User: How can a small protein grip a site that mixes oily and polar groups? The target is a DUF952 domain-containing protein from Actinomycetota.

Target sequence: MIWHIALKTDWVDAQAVGDYCVSTRGMTLDEVGYIHCSKPEQIEGVAERFYSDLSELLLLEIDPDLVDADIIDEPPAPGVEELFAHIYGPLPIAAVRSVRQWTKSETGWQLPDQGPESAAALSEPFSA

Starting minibinder: SRRKRYRMADGRVLTGAEVVEAFIERLNDPEVLDYFYLFLEKWVREGGLTESERELVEEFFEIMNSSEGYEVKRRRLREVWERYRERNR

This is the structural model for those sequences.
Amino acid sequence: MIWHIALKTDWVDAQAVGDYCVSTRGMTLDEVGYIHCSKPEQIEGVAERFYSDLSELLLLEIDPDLVDADIIDEPPAPGVEELFAHIYGPLPIAAVRSVRQWTKSETGWQLPDQGPESAAALSEPFSA
Amino acid sequence: SRRKRYRMADGRVLTGAEVVEAFIERLNDPEVLDYFYLFLEKWVREGGLTESERELVEEFFEIMNSSEGYEVKRRRLREVWERYRERNR
Repeated sequence: MIWHIALKTDWVDAQAVGDYCVSTRGMTLDEVGYIHCSKPEQIEGVAERFYSDLSELLLLEIDPDLVDADIIDEPPAPGVEELFAHIYGPLPIAAVRSVRQWTKSETGWQLPDQGPESAAALSEPFSA
Repeated sequence: SRRKRYRMADGRVLTGAEVVEAFIERLNDPEVLDYFYLFLEKWVREGGLTESERELVEEFFEIMNSSEGYEVKRRRLREVWERYRERNR
């Protein structure tokens, strides 16, 4: 499974359309060329780096077998060895297996030791 | 001694200025900007920058630290880089 950090408003808008087309906060799939995704162990670092000003996020659990677009593991920037998954096309709502609410703690963006699956689930996602 | 070069994940070995150009080409992605900032800090710290390179990086930091929206920052970063390249051909 791969994961995407989402804003609630972007997820709600995607449910009305059937596809999620946000690359990262404030930038669309079309503007960037791919959707930023994370492996479970990468999620806390991404949240601290890019979402330190927020206190609430969603975690989208993505089944990669349900995504028709290419998914490429690649460096997020020049000179970086760590690989992140990028989805080169729309993310169908049906590929999102679960949606978890994630609230920033007093010590920062932290997940339970069991990872993102342990974050609180929203009341039943708008699932396929 | 020779000025520091930087190894990319694909094995290429680049000068600091070549790394800057690689970042500029990727600024369609706003998450790249934070990595660019980190690289610039590294380059200033250990890269043996010329005076013109130091001035370039100071302009980059001023833009990156501004309250401007990302699209404005991207445009200004690209303009500063283009001006620097023309001056240093």

Reply: It has to cover prolines and aromatic rings while offering partners to the hydroxyls, histidine and arginine among them, because burying a polar group unpaired costs energy. All structures and outcomes here are computed, so the effects are plausible but untested by measurement. Each variant is compared with the template, the best design so far.

User: What does D29L do to the binder?

Reply: The variant is predicted to bind more weakly, and its placement becomes uncertain. Binder D29, in the loop before helix 2, rests against target V32 and hydrogen-bonds to target Y34 and H36. Leucine is similar in shape but cannot make those bonds, which probably explains the loss.

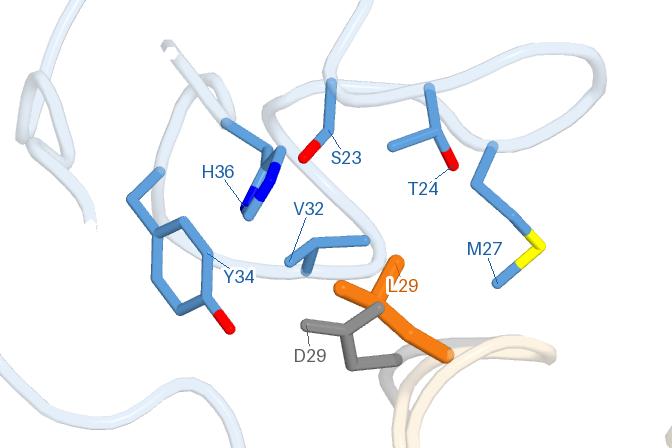
D29L beside target V32, Y34 and H36, with the old side chain gray, the new one orange and target residues blue. These views use one predicted model apiece and draw its polar contacts as dashes; only those that persist from model to model count as bonds in the text.

User: What about A22L, F23T and E31P?

Reply: Predicted binding is far weaker, with no reliable pose. Binder A22 and F23, in helix 1, normally cover target P78, while binder E31, in helix 2, hydrogen-bonds to target T24 and H36. Proline forfeits that bonding and may disturb the helix, but the mutations cannot be judged separately.

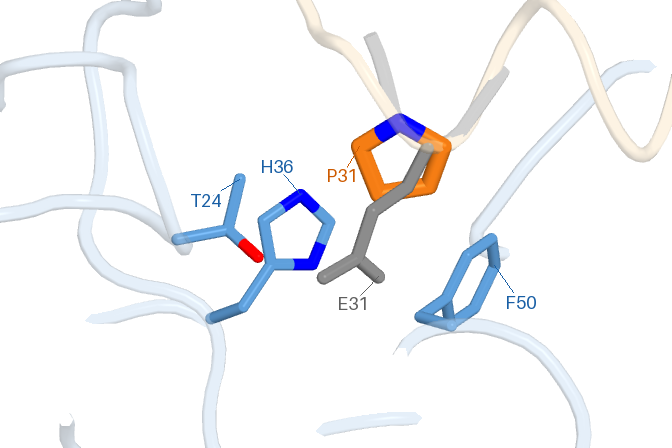
E31P near target T24, H36 and F50, overlaid on the earlier pose.

User: And A9L, F23L and Y70F?

Reply: This variant is also expected to bind far more weakly, and the model cannot place it confidently. In the template, binder A9 grazes target P75 and V80, binder F23 meets target P78, and binder Y70 in helix 4 lies on target M27. These contacts do not reveal the cause.

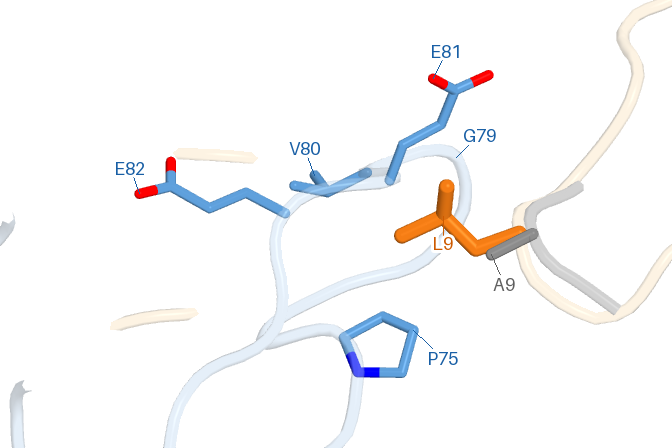
A9L near target P75, G79 and V80, overlaid on the earlier pose.

User: How do N28L, E31I and V32L fare?

Reply: They are predicted to bind much more weakly, without a trustworthy pose. Binder V32 only brushes target P76, but binder N28 hydrogen-bonds to the backbone of target V32, and binder E31 to target T24 and H36. Purely hydrocarbon replacements may leave those groups unpaired.

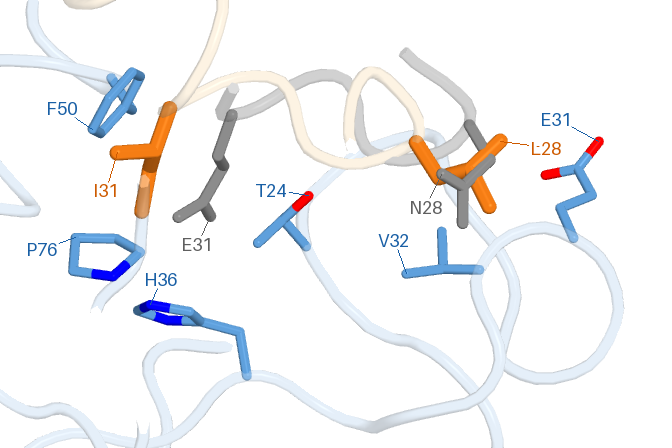
E31I and N28L near target T24, E31, V32, H36 and F50.

User: What happens with E31W?

Reply: The variant is predicted to bind far more tightly and becomes the template. The binder's glutamate lay against target T24, H36 and F50. Tryptophan keeps that packing and extends it to target V46, P76 and F84. It gives up the hydrogen bond to H36 but retains one to T24. The likely advantage is a broad ring that fills a mostly nonpolar pocket while carrying a polar NH.

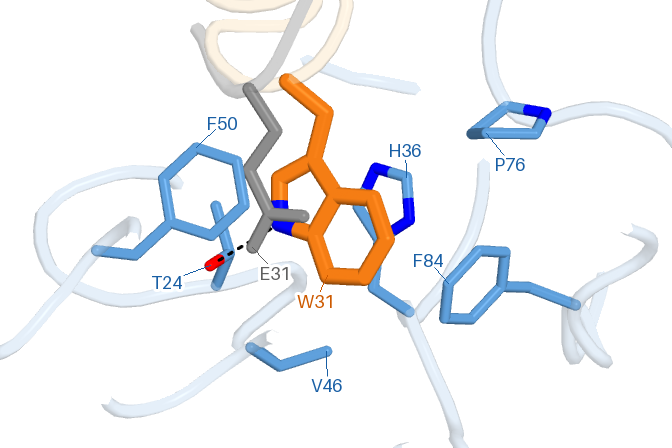
E31W among target T24, H36, V46, F50, P76 and F84.

User: What do F23H, N28K and Y70F do?

Reply: Together they give tighter predicted binding, and all are carried forward. Binder H23 keeps target P78 but loses phenylalanine's contact with target A77. Binder K28 leans on target V32, where asparagine hydrogen-bonded to the backbone of target E31 and V32. Binder F70 stays on target M27. No single contact clearly explains the gain.

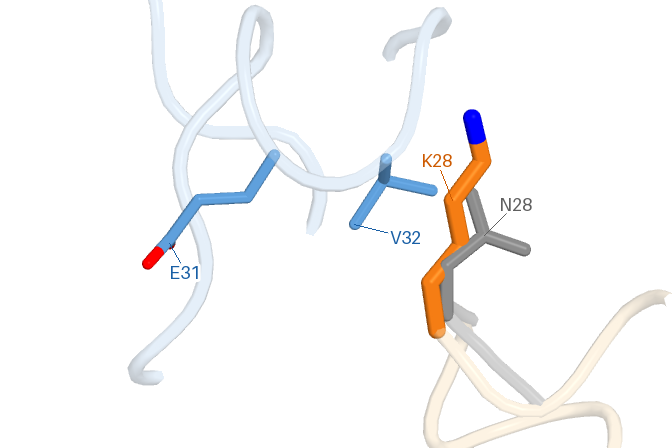
N28K beside target E31 and V32.

User: And A22W?

Reply: Predicted binding weakens sharply. The new ring reaches target A77 as well as P78, and binder V19 now meets P78 too. However, binder M8 loses target G79 and binder W31 loses target P76. The bulk may shift this target loop away from the pocket tryptophan.

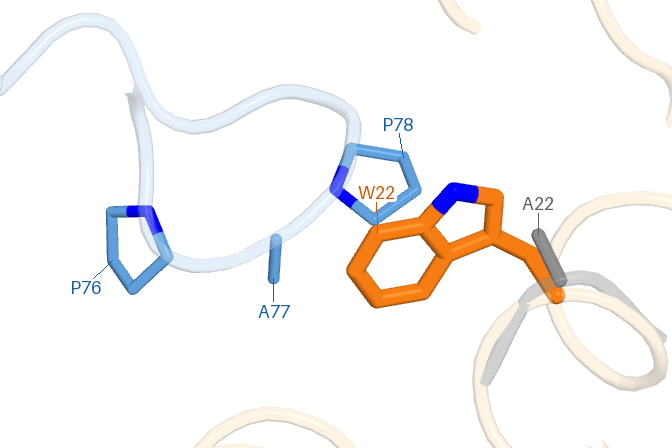
A22W beside target P76, A77 and P78.

User: What about H23Y, R26V and W31F?

Reply: The combination is expected to bind far more weakly. Binder Y23 adds target A77 and a hydrogen bond to the backbone of target P78, while binder V26 settles on P78, which arginine only skimmed. But binder F31 lacks tryptophan's bond to target T24 and its reach to target P76 and F84. Binder D29 also loses its hold on target H36 and its packing against target Y34. The pocket and its rim seem to loosen together.

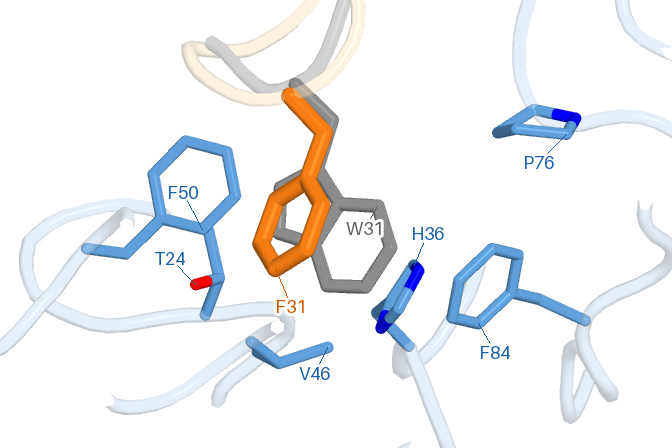
W31F among target T24, H36, V46, F50, P76 and F84.

User: How about A9G, D34I and L38V?

Reply: Weaker binding is predicted. Binder G9 loses alanine's contact with target P75. In helix 2, binder I34 keeps target F50 but loses aspartate's packing and salt bridge with target R49, and binder V38 no longer grazes R49. Binder Y35 gains a hydrogen bond to that arginine, apparently too little to compensate.

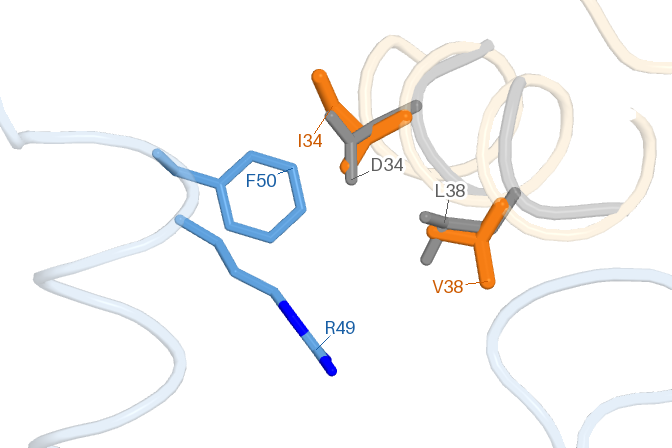
D34I and L38V near target R49 and F50.

User: What does W31Q do?

Reply: It is predicted to bind far more weakly. The binder's glutamine hydrogen-bonds to target T24 and H36, much as glutamate did, but packs only against H36 and F50, abandoning target V46, P76 and F84. Hydrogen bonds evidently cannot substitute for filling the pocket.

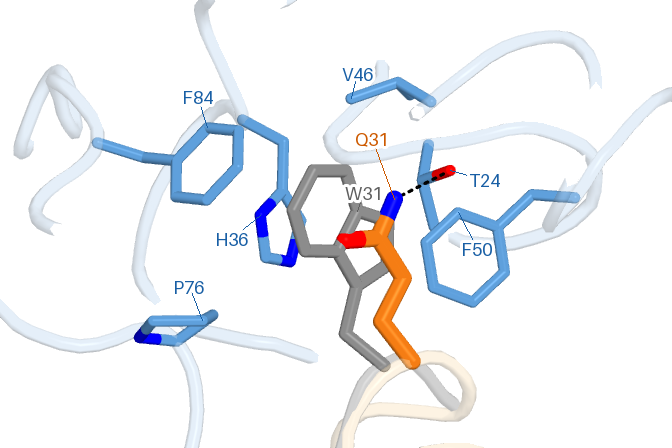
W31Q among target T24, H36, V46, F50, P76 and F84.

User: And W31Q with D34S and L38D?

Reply: Predicted binding is weaker than the template's, though the drop is smaller than with W31Q alone. Binder Q31 makes the same reduced contacts. Binder S34 swaps the salt bridge to target R49 for a hydrogen bond, binder D38 forms a new bridge to R49, and binder Y35 gains target F50. The added pair seems to offset part of the loss.

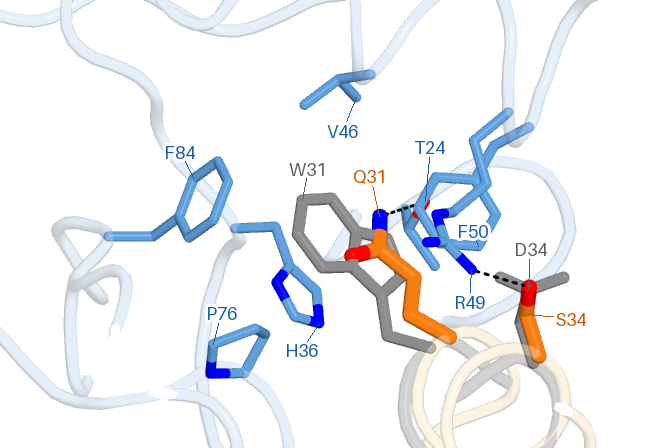
W31Q and D34S near target T24, H36, R49 and F50.

User: What about D29I?

Reply: Much weaker binding is predicted, with no dependable placement. Like leucine, isoleucine cannot hydrogen-bond to target Y34 and H36. Both results suggest this position needs a polar partner for them.

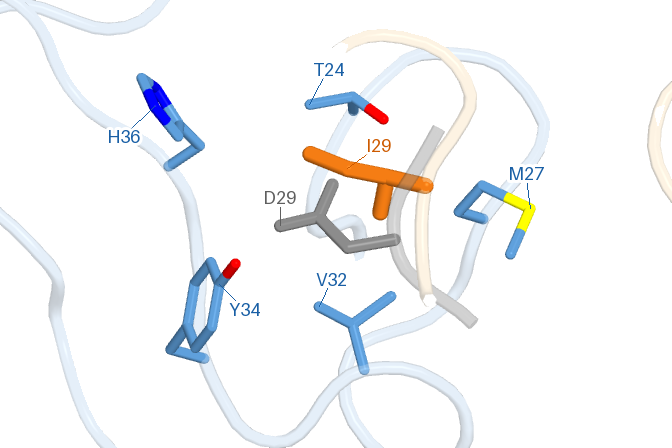
D29I near target V32, Y34 and H36.

User: How do H23K, W31Y and D34L turn out?

Reply: The variant is modelled as binding far more weakly, and its pose is uncertain. It replaces the binder's ring on target P78, its pocket tryptophan and its salt bridge to target R49 all at once, so tyrosine's own fit remains unknown.

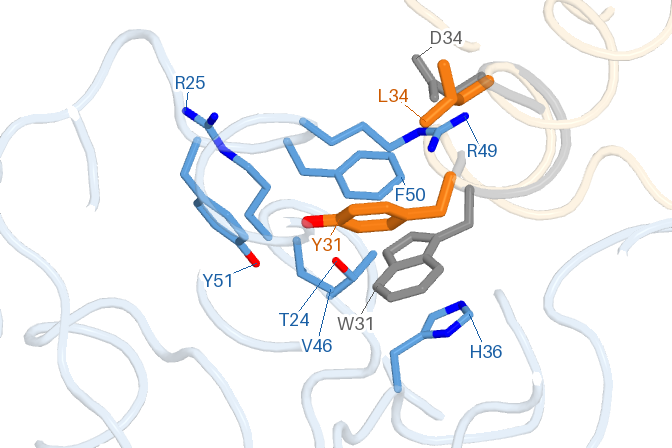
W31Y and D34L near target T24, H36, R49 and F50, overlaid on the earlier pose.

User: And H23K, Y35H and L38F?

Reply: These too are expected to bind far more weakly, with no convincing pose. Binder Y35 normally spans target R49, P76, A77 and V80, which a smaller histidine may cover poorly. Lysine replacing the ring on target P78, or phenylalanine crowding target R49, could also contribute.

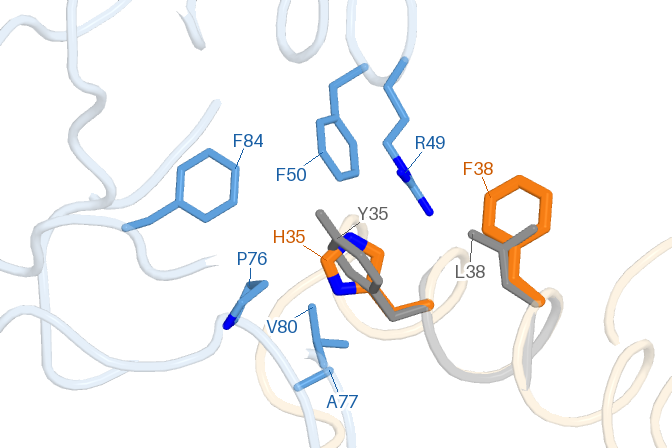
Y35H and L38F near target R49, P76, A77 and V80, overlaid on the earlier pose.

User: What comes of V19M, L38D and R74A?

Reply: This variant is predicted to bind more tightly and takes over as the template. Binder M19, in helix 1, rests on target P78, which valine scarcely reached. Binder D38 turns leucine's faint contact with target R49 into a salt bridge. Binder position 74 has no lasting contact either way, and binder M8 loses target G79. Longer reach and charge pairing are both plausible contributors.

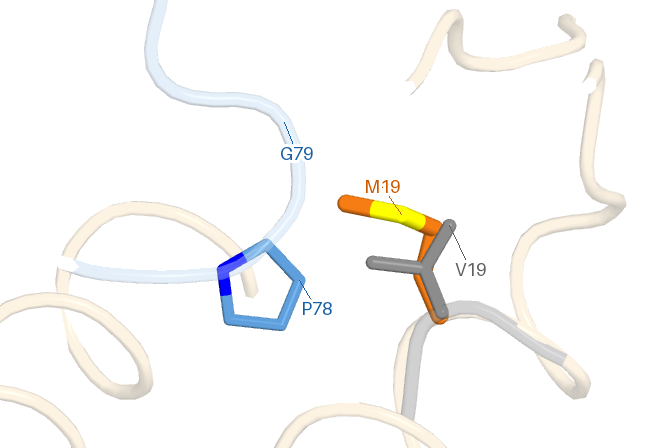
V19M beside target P78 and G79.

User: What about R7E, M8I and A22L?

Reply: Predicted binding is about the same, so the template stays. In the binder's first strand, position 7 still just brushes target G79, and isoleucine meets target P78 as methionine did. Binder L22 also stays on P78, so there appears to be room for leucine where tryptophan fared poorly.

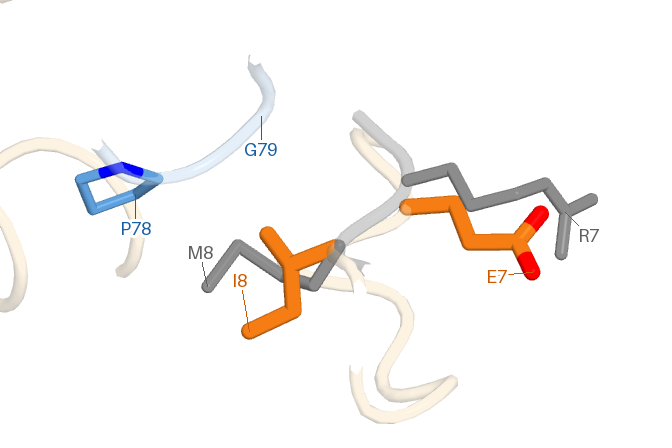
M8I and R7E near target P78 and G79.

User: And D34Q?

Reply: Binding is predicted to be essentially unchanged, and the mutation is not kept. The binder's glutamine loses the salt bridge but still lies against target R49 and F50. With binder D38 available to pair with R49, a charge at position 34 may be dispensable.

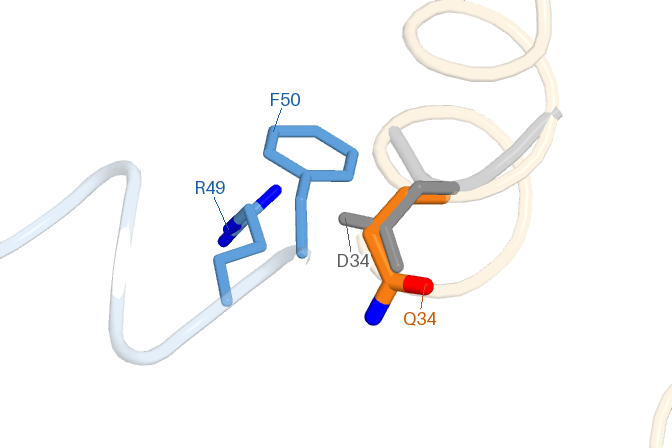
D34Q beside target R49 and F50.

User: What does F70Y do?

Reply: The variant is predicted to bind more weakly, so phenylalanine stays. Either ring lies on target M27. With tyrosine, binder K28 gains packing and a backbone hydrogen bond with target E31, while binder A9 loses target P75. The contacts offer no clear reason, but this reversal suggests Y70F contributed to the earlier gain.

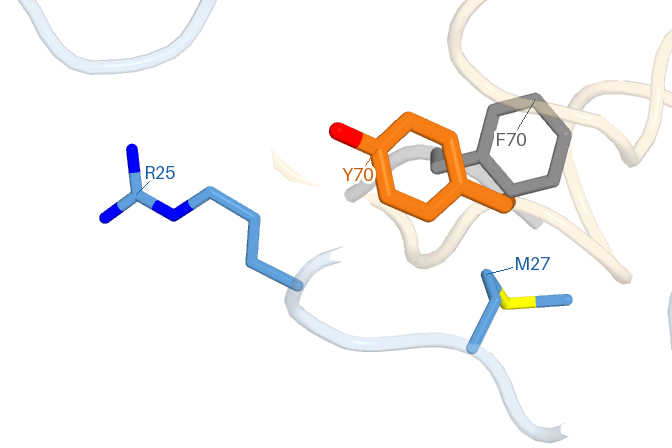
F70Y near target R25 and M27.

User: Which design is best overall?

Reply: The one carrying V19M, F23H, N28K, E31W, L38D, Y70F and R74A. It is predicted to bind far more tightly than the starting design, with a confidently modelled interface.

Final sequence: SRRKRYRMADGRVLTGAEMVEAHIERLKDPWVLDYFYDFLEKWVREGGLTESERELVEEFFEIMNSSEGFEVKARRLREVWERYRERNR

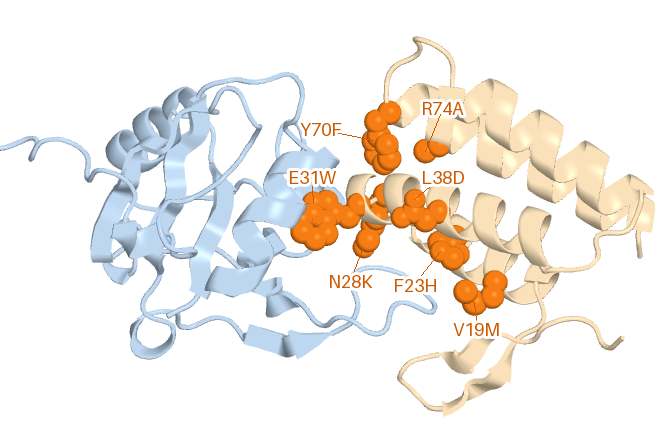
The final complex, with the target pale blue, the binder pale orange and side chains that differ from the start as orange spheres.

User: What does this target want from a binder?

Reply: The predictions favor tryptophan at binder position 31, filling the pocket of target H36, V46, F50, P76 and F84 while hydrogen-bonding to target T24. They also favor aspartate at binder 29 for target Y34 and H36, and phenylalanine at binder 70 on target M27.

Target R49 appears to suit a nearby carboxylate, with aspartate at binder 38 and aspartate or glutamine at 34. Binder Y35 links that arginine to the target's proline-rich loop, where binder 8, 19, 22 and 23 surround target P78 with moderately sized side chains.

The predictions argue against hydrocarbon side chains at binder 29, smaller residues at 31 and tryptophan at 22.